# Substitutions in a minibinder against an archaeal metal-dependent regulator

The surface our binder covered was a patch of helices and a connecting loop, where aromatic and aliphatic side chains mixed with polar and charged ones. It belonged to a metal-dependent transcriptional regulator from a Candidatus Bathyarchaeota archaeon.

Here is the target: MLSLNIKLTDREFQYLMHIYNLSIESGRAVYSDELARIMGVKQSSSISVLHRLREKGLIIYEPRAGAFLTKIGRNIAESIIHRHRILEKFLVDYLKMTPKEACVESINIQLNFSEKTIEKLCLLLSKPNVCPCGKHIPHPHSR

And here is the 65-residue starting minibinder: DELEEEREEAIEYADETMDEIFEIKEESGGKLTPAQKAKIAKKFRGAIKSFKKYRKKEAEEEAAQ

Co-folded model of the target and the binder:
Amino acid sequence: MLSLNIKLTDREFQYLMHIYNLSIESGRAVYSDELARIMGVKQSSSISVLHRLREKGLIIYEPRAGAFLTKIGRNIAESIIHRHRILEKFLVDYLKMTPKEACVESINIQLNFSEKTIEKLCLLLSKPNVCPCGKHIPHPHSR
Amino acid sequence: DELEEEREEAIEYADETMDEIFEIKEESGGKLTPAQKAKIAKKFRGAIKSFKKYRKKEAEEEAAQ
Repeated sequence: MLSLNIKLTDREFQYLMHIYNLSIESGRAVYSDELARIMGVKQSSSISVLHRLREKGLIIYEPRAGAFLTKIGRNIAESIIHRHRILEKFLVDYLKMTPKEACVESINIQLNFSEKTIEKLCLLLSKPNVCPCGKHIPHPHSR
Repeated sequence: DELEEEREEAIEYADETMDEIFEIKEESGGKLTPAQKAKIAKKFRGAIKSFKKYRKKEAEEEAAQ
């Protein structure tokens, strides 16, 4: 069972999510220029966030070699994705948002909710395996 | 600091909101009526509003620095 004990800023949350999505199937390094493009920021801003994630033990990162998730980083990224996609499902199902609206709203509010709260929402939704956009919802707390 | 305390307060509001929502779910016996779903949605919108108020203040303080 994983616990989200590491404090993440909203930007760090989003970066870890993107690193996971870009690397999970390929196993390839993720570079600061592609993260900067995705986030709509300068490369120097992405490099700063990557150094903070490295300091927190969530990635292995060198500017020339790129970023890789650590084991802890991968586990936390899956918890982030679970949180994001559970919130999306709730927003569509209960608040009647479109999938696109729910995606934006979920990003804006996901740090508002404890792991305990997210697990309660997951149970309320009957442990869904697919989000409104058709993507898989990981369940890192389930064995 | 002061901003982190406000974030924690919004999180507590959300947690309390979830306790209320889950009480409605338990009262339903597992199958929510449309009225109960609407009540749940209304409570959750309150939690969203609380968090958005914090986020606006956070952005204002970042701009001031």

The binder met this surface with two helices and the loop between them. Each trial made substitutions in the best design so far and was compared with it. Every structure and outcome came from computation, with nothing measured in an assay.

## Trial 1: K37Y

With K37Y in the binder's second helix, the complex was predicted to be less stable. Lysine and tyrosine both rested against the target's Y94, so the ring brought no new partner, and the contacts did not explain the loss.

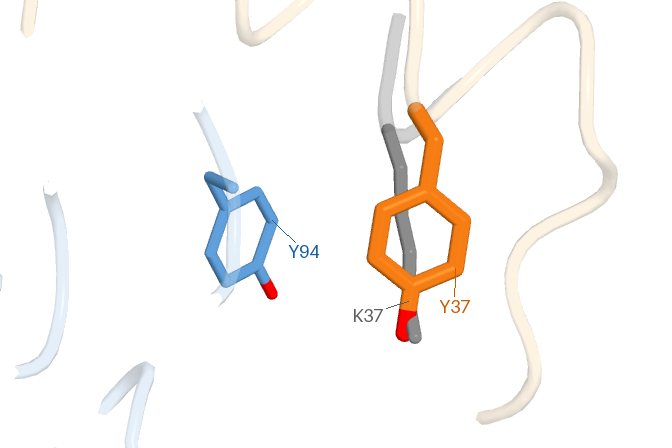
K37Y beside the target's Y94, with the old side chain gray, the new one orange and target residues blue. Dashes in these pictures mark polar contacts in a single prediction; only those that persist from model to model count as bonds in the text.

## Trial 2: M18R and A41G

Binding was modelled for M18R with A41G, which hurt it badly. In the first helix, M18 had lain against the target's T117, K120 and L121; in the second, A41 had grazed its Y94 and L95. Afterwards, the binder could not be placed reliably. A charge near K120 or a helix loosened by glycine could have been responsible.

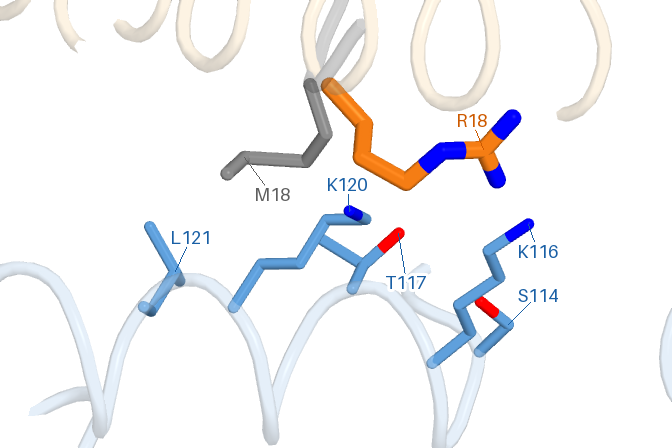
M18R with the target's T117, K120 and L121.

## Trial 3: D1S

Due to D1S, the predicted interaction was reinforced. Neither aspartate nor serine at the binder's N-terminus kept in touch with the target, so the contacts offered no reason. D1S was carried forward.

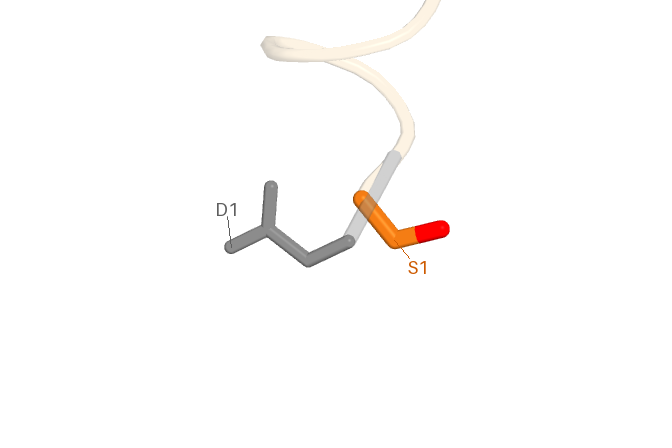
D1S, with the old binder laid onto the new pose and no target residue close enough to draw.

## Trial 4: L32P

L32P greatly weakened predicted binding. Leucine had reached from the binder's loop to the target's Y94, which proline hardly met, and the binder's A41 lost its packing there too. The shorter side chain probably left that ring poorly covered.

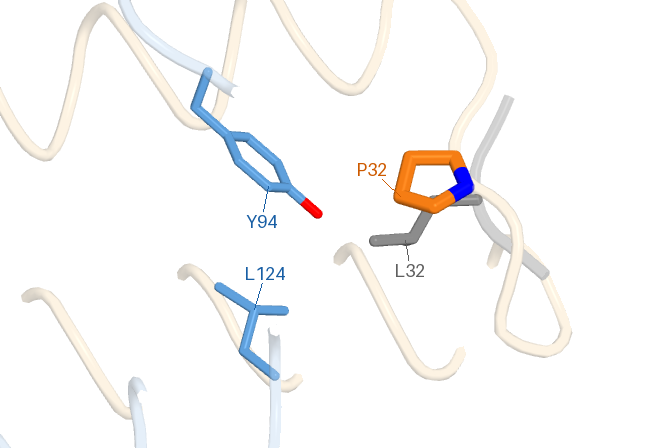
L32P near the target's Y94 and L124.

## Trial 5: I11H and F22L

Once the first helix acquired I11H and F22L, the modelled complex was less stable. Histidine settled against the target's N112, which isoleucine had only brushed. Leucine kept the phenylalanine's contact with the target's K120 but lost L124. That lost nonpolar contact may have mattered, though neither substitution was tried alone.

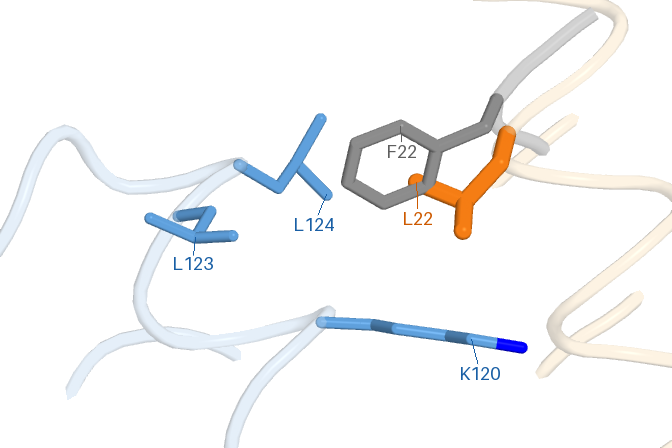
F22L with the target's K120, L123 and L124.

## Trial 6: F51Y and E58K

We turn to F51Y with E58K, which helped computed binding. In the second helix, F51 had leaned on the target's N112. Tyrosine kept that contact, reached I109, and hydrogen-bonded to N112 and the backbone of N108. Position 58 had no lasting contact either way, and the binder's R55 lost its salt bridge to the target's D10. Both substitutions were carried forward, with the credit unresolved.

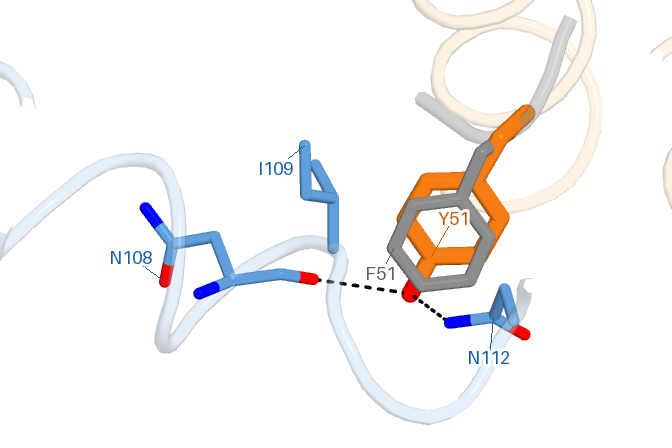
F51Y with the target's N108, I109 and N112.

## Trial 7: L32P

Due to L32P, now in the updated design, the predicted interaction was severely undermined. Proline again fell short of packing on the target's Y94, and the binder's I21 and F22 came away from the target's L124. The loop seemed to support its neighbours as well.

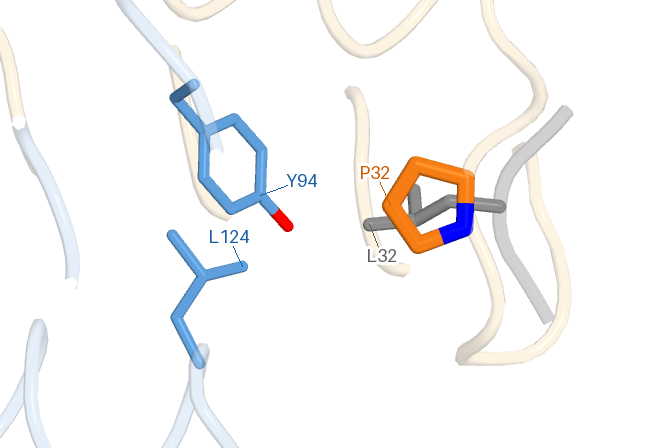
L32P with the target's Y94 and L124.

## Trial 8: I40W

I40W sharply weakened modelled binding. Tryptophan kept the isoleucine's contacts from the second helix to the target's F90 and Y94, and added L124. But the binder's L32 and A41 lost the target's Y94, and its F44 lost L121. The bulky ring apparently pushed its neighbours off their partners.

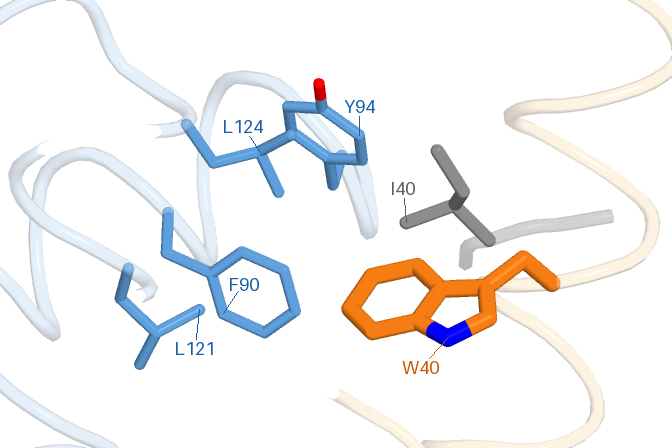
I40W among the target's F90, Y94, L121 and L124.

## Trial 9: L32V

With L32V in the loop, the complex was expected to be much less stable. Where leucine had packed on the target's Y94, valine only skimmed Y94 and L124, and the binder's K37 came near the target's like-charged K96. Being hydrophobic was evidently not enough; reach seemed to matter.

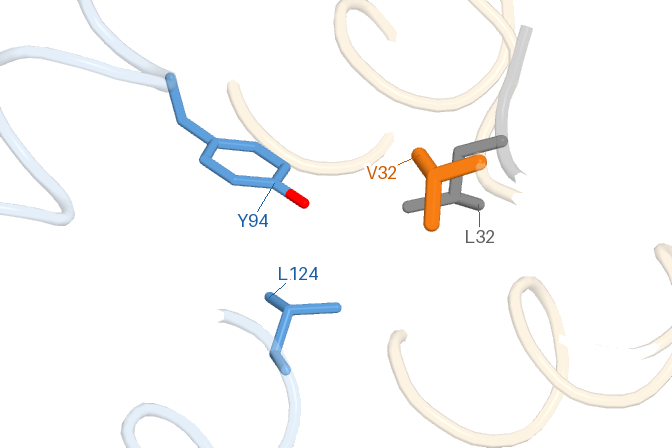
L32V near the target's Y94 and L124.

## Trial 10: L32V and K52E

Binding was computed for L32V with K52E, which hurt it greatly. Valine again made little contact with the target's Y94. In the second helix, K52E turned a salt bridge with the target's E105 into a meeting of negative charges. That looked unfavorable, but L32V alone had already been very costly, so the reversal's share was unclear.

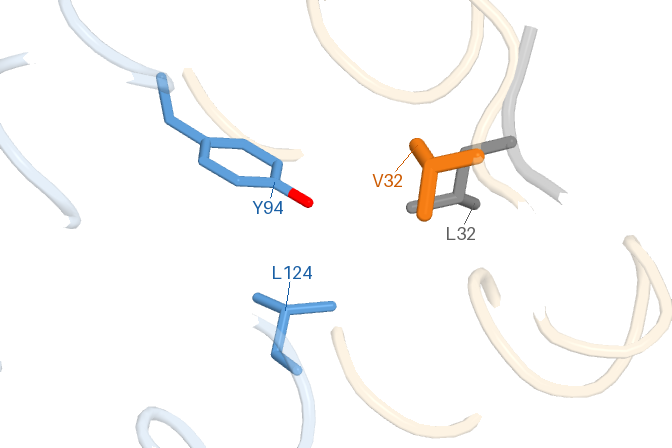
L32V beside the target's Y94 and L124.

## Trial 11: L32K

Due to L32K, the modelled interaction was undermined. Lysine left the target's Y94 and hydrogen-bonded to its S126 and the backbone of L124. Those bonds may explain why it cost less than proline or valine, but they did not appear to replace the leucine's packing.

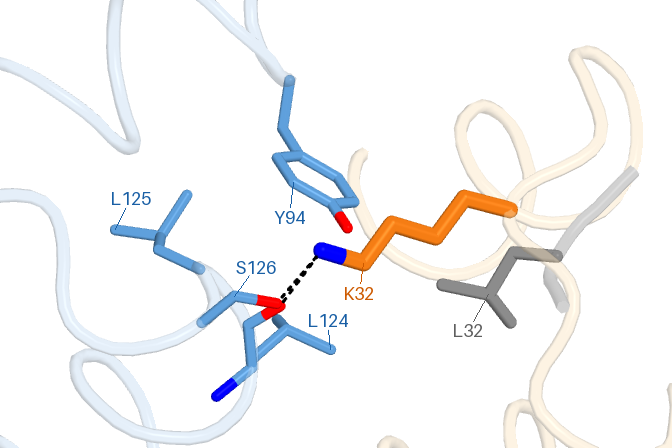
L32K with the target's Y94, L124 and S126.

## Trial 12: A47P

A47P left predicted binding about unchanged. Alanine and proline both sat at the fringe of the target's F113. Proline usually strains a helix, yet the model tolerated it in the second one, and the contacts did not say why. It was not kept.

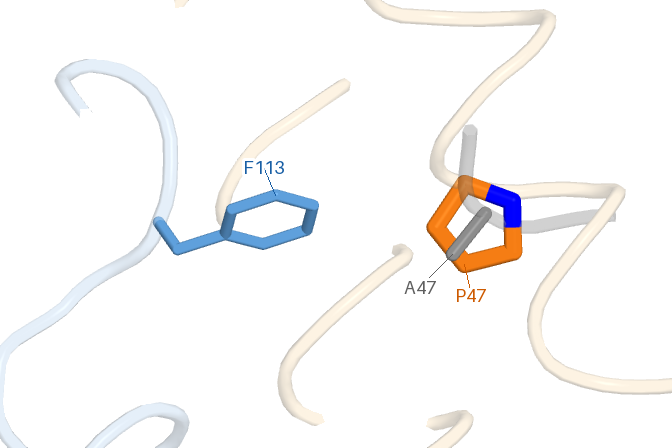
A47P near the target's F113.

## Trial 13: F22D

When the first helix took on F22D, the computed complex was far less stable. Aspartate gained a salt bridge with the target's K120 but lost L124, as did the binder's I21. As with leucine here, the result suggested that the ring's reach to L124 was valuable, and a charge pair was no substitute.

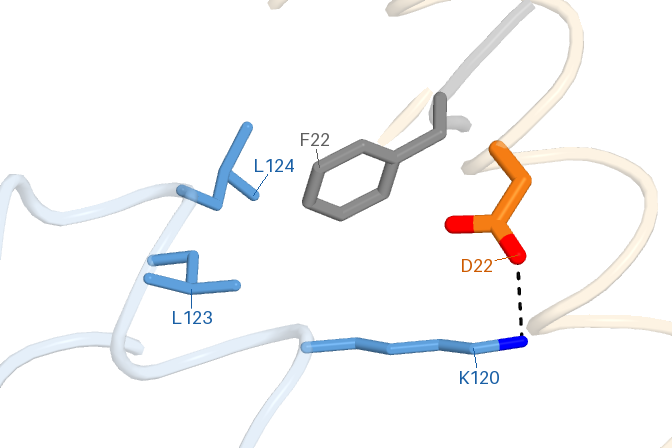
F22D with the target's K120, L123 and L124.

## Trial 14: F44T

Binding was modelled for F44T, which hurt it severely. From the second helix, phenylalanine had nestled among the target's F90, F113 and L121. With threonine, no dependable binding arrangement emerged. A small polar side chain presumably left this hydrophobic hollow unfilled.

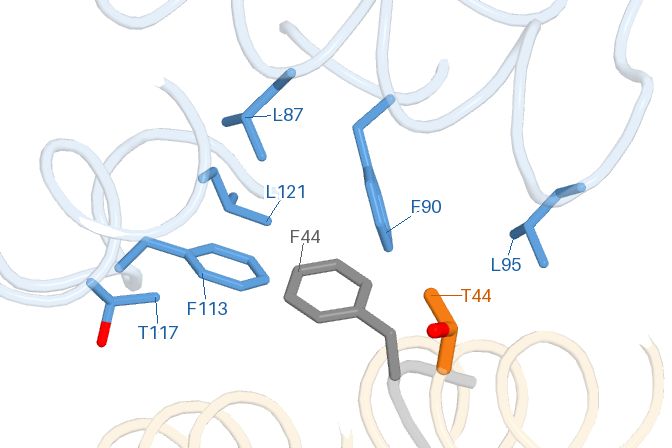
F44T among the target's F90, F113 and L121.

## Trial 15: Y51V

Due to Y51V, the computed interaction was reinforced. Valine gave up the tyrosine's hydrogen bonds, kept the target's I109 and N112, and added F113. Elsewhere, the binder's D15, F22 and I40 gained the target's K116, L123 and L124, respectively. The hydrogen bonds were thus dispensable, and a compact side chain perhaps let the helices seat better. Y51V was carried forward.

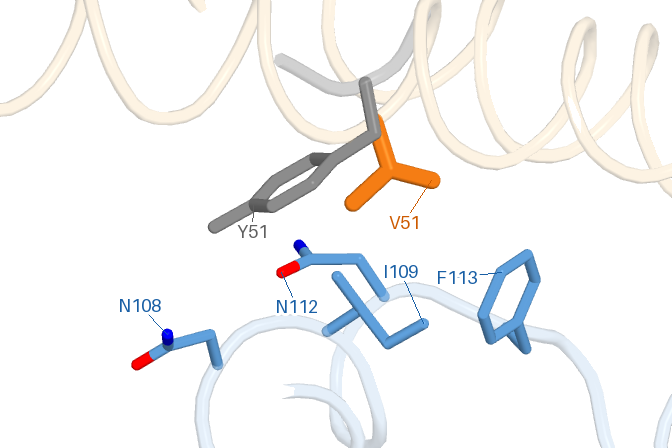
Y51V with the target's N108, I109, N112 and F113.

## Trial 16: R7I and D15P

R7I with D15P greatly weakened predicted binding. The binder shifted, and position 7, formerly just brushing the target's N112, met its F13 and I76. Proline lost the aspartate's hydrogen bonds to the target's S114 and T117, and its contact with K116. Losing that anchor or distorting the first helix could have contributed, but the two substitutions were not separated.

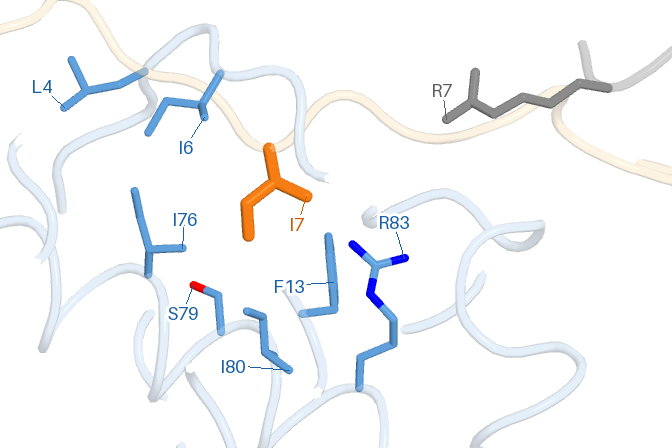
R7I near the target's F13 and I76, with the old binder laid onto the new pose.

## Trial 17: F44L

With F44L, the complex was predicted to be less stable. Phenylalanine had by now been touching the target's L87, F90, F113, T117 and L121; leucine retained only F90 and L121. It cost less than threonine, consistent with a hollow that rewarded both hydrophobicity and size.

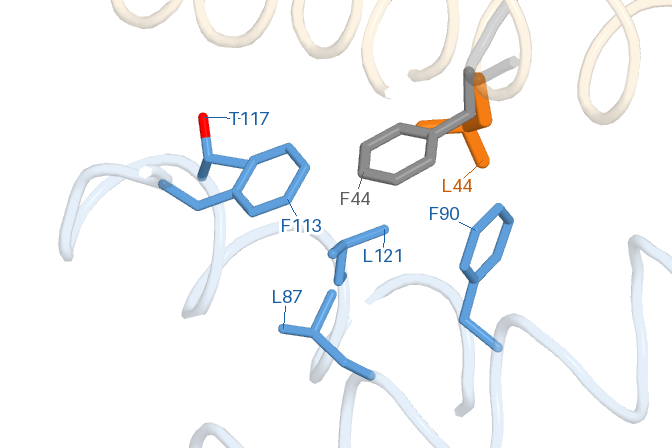
F44L among the target's L87, F90, F113, T117 and L121.

## What this target wants from a binder

The best design came from trial 15 and differed from the start by D1S, F51V and E58K. It was predicted to bind far better than the start, with a confidently modelled interface.

Here is its sequence: SELEEEREEAIEYADETMDEIFEIKEESGGKLTPAQKAKIAKKFRGAIKSVKKYRKKKAEEEAAQ

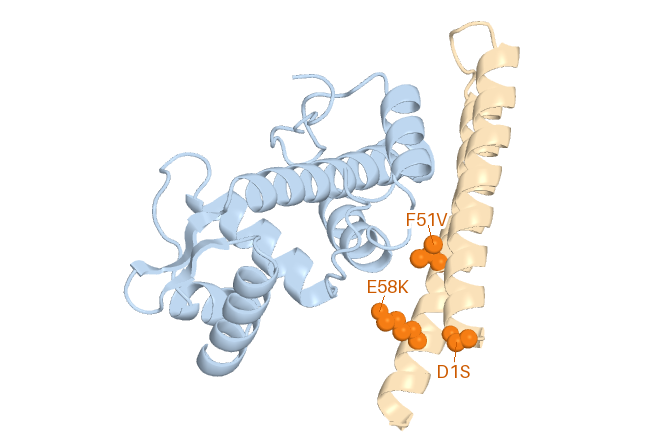
The final complex, with the target pale blue, the binder pale orange and side chains that differ from the start as orange spheres.

The predictions favored a well-fitted hydrophobic core. That meant phenylalanine at binder position 44, among the target's F90, F113 and L121; leucine at 32 and isoleucine at 40, against its Y94; and phenylalanine at 22, reaching its L124. At 51, compact valine against the target's I109, N112 and F113 did best.

Around that core, the preferred model kept the binder's M18 against the target's T117, K120 and L121, and its D15 hydrogen-bonded to S114 and T117. Salt bridges ran from the binder's D19 to the target's K116 and K120, from K52 to E105, and from R55 to D10. None of these was tested alone.

The predictions argued against tyrosine at 37, smaller side chains at 22, 32 or 44, tryptophan's bulk at 40, and trading nonpolar packing at 22 or 32 for a salt bridge or hydrogen bonds.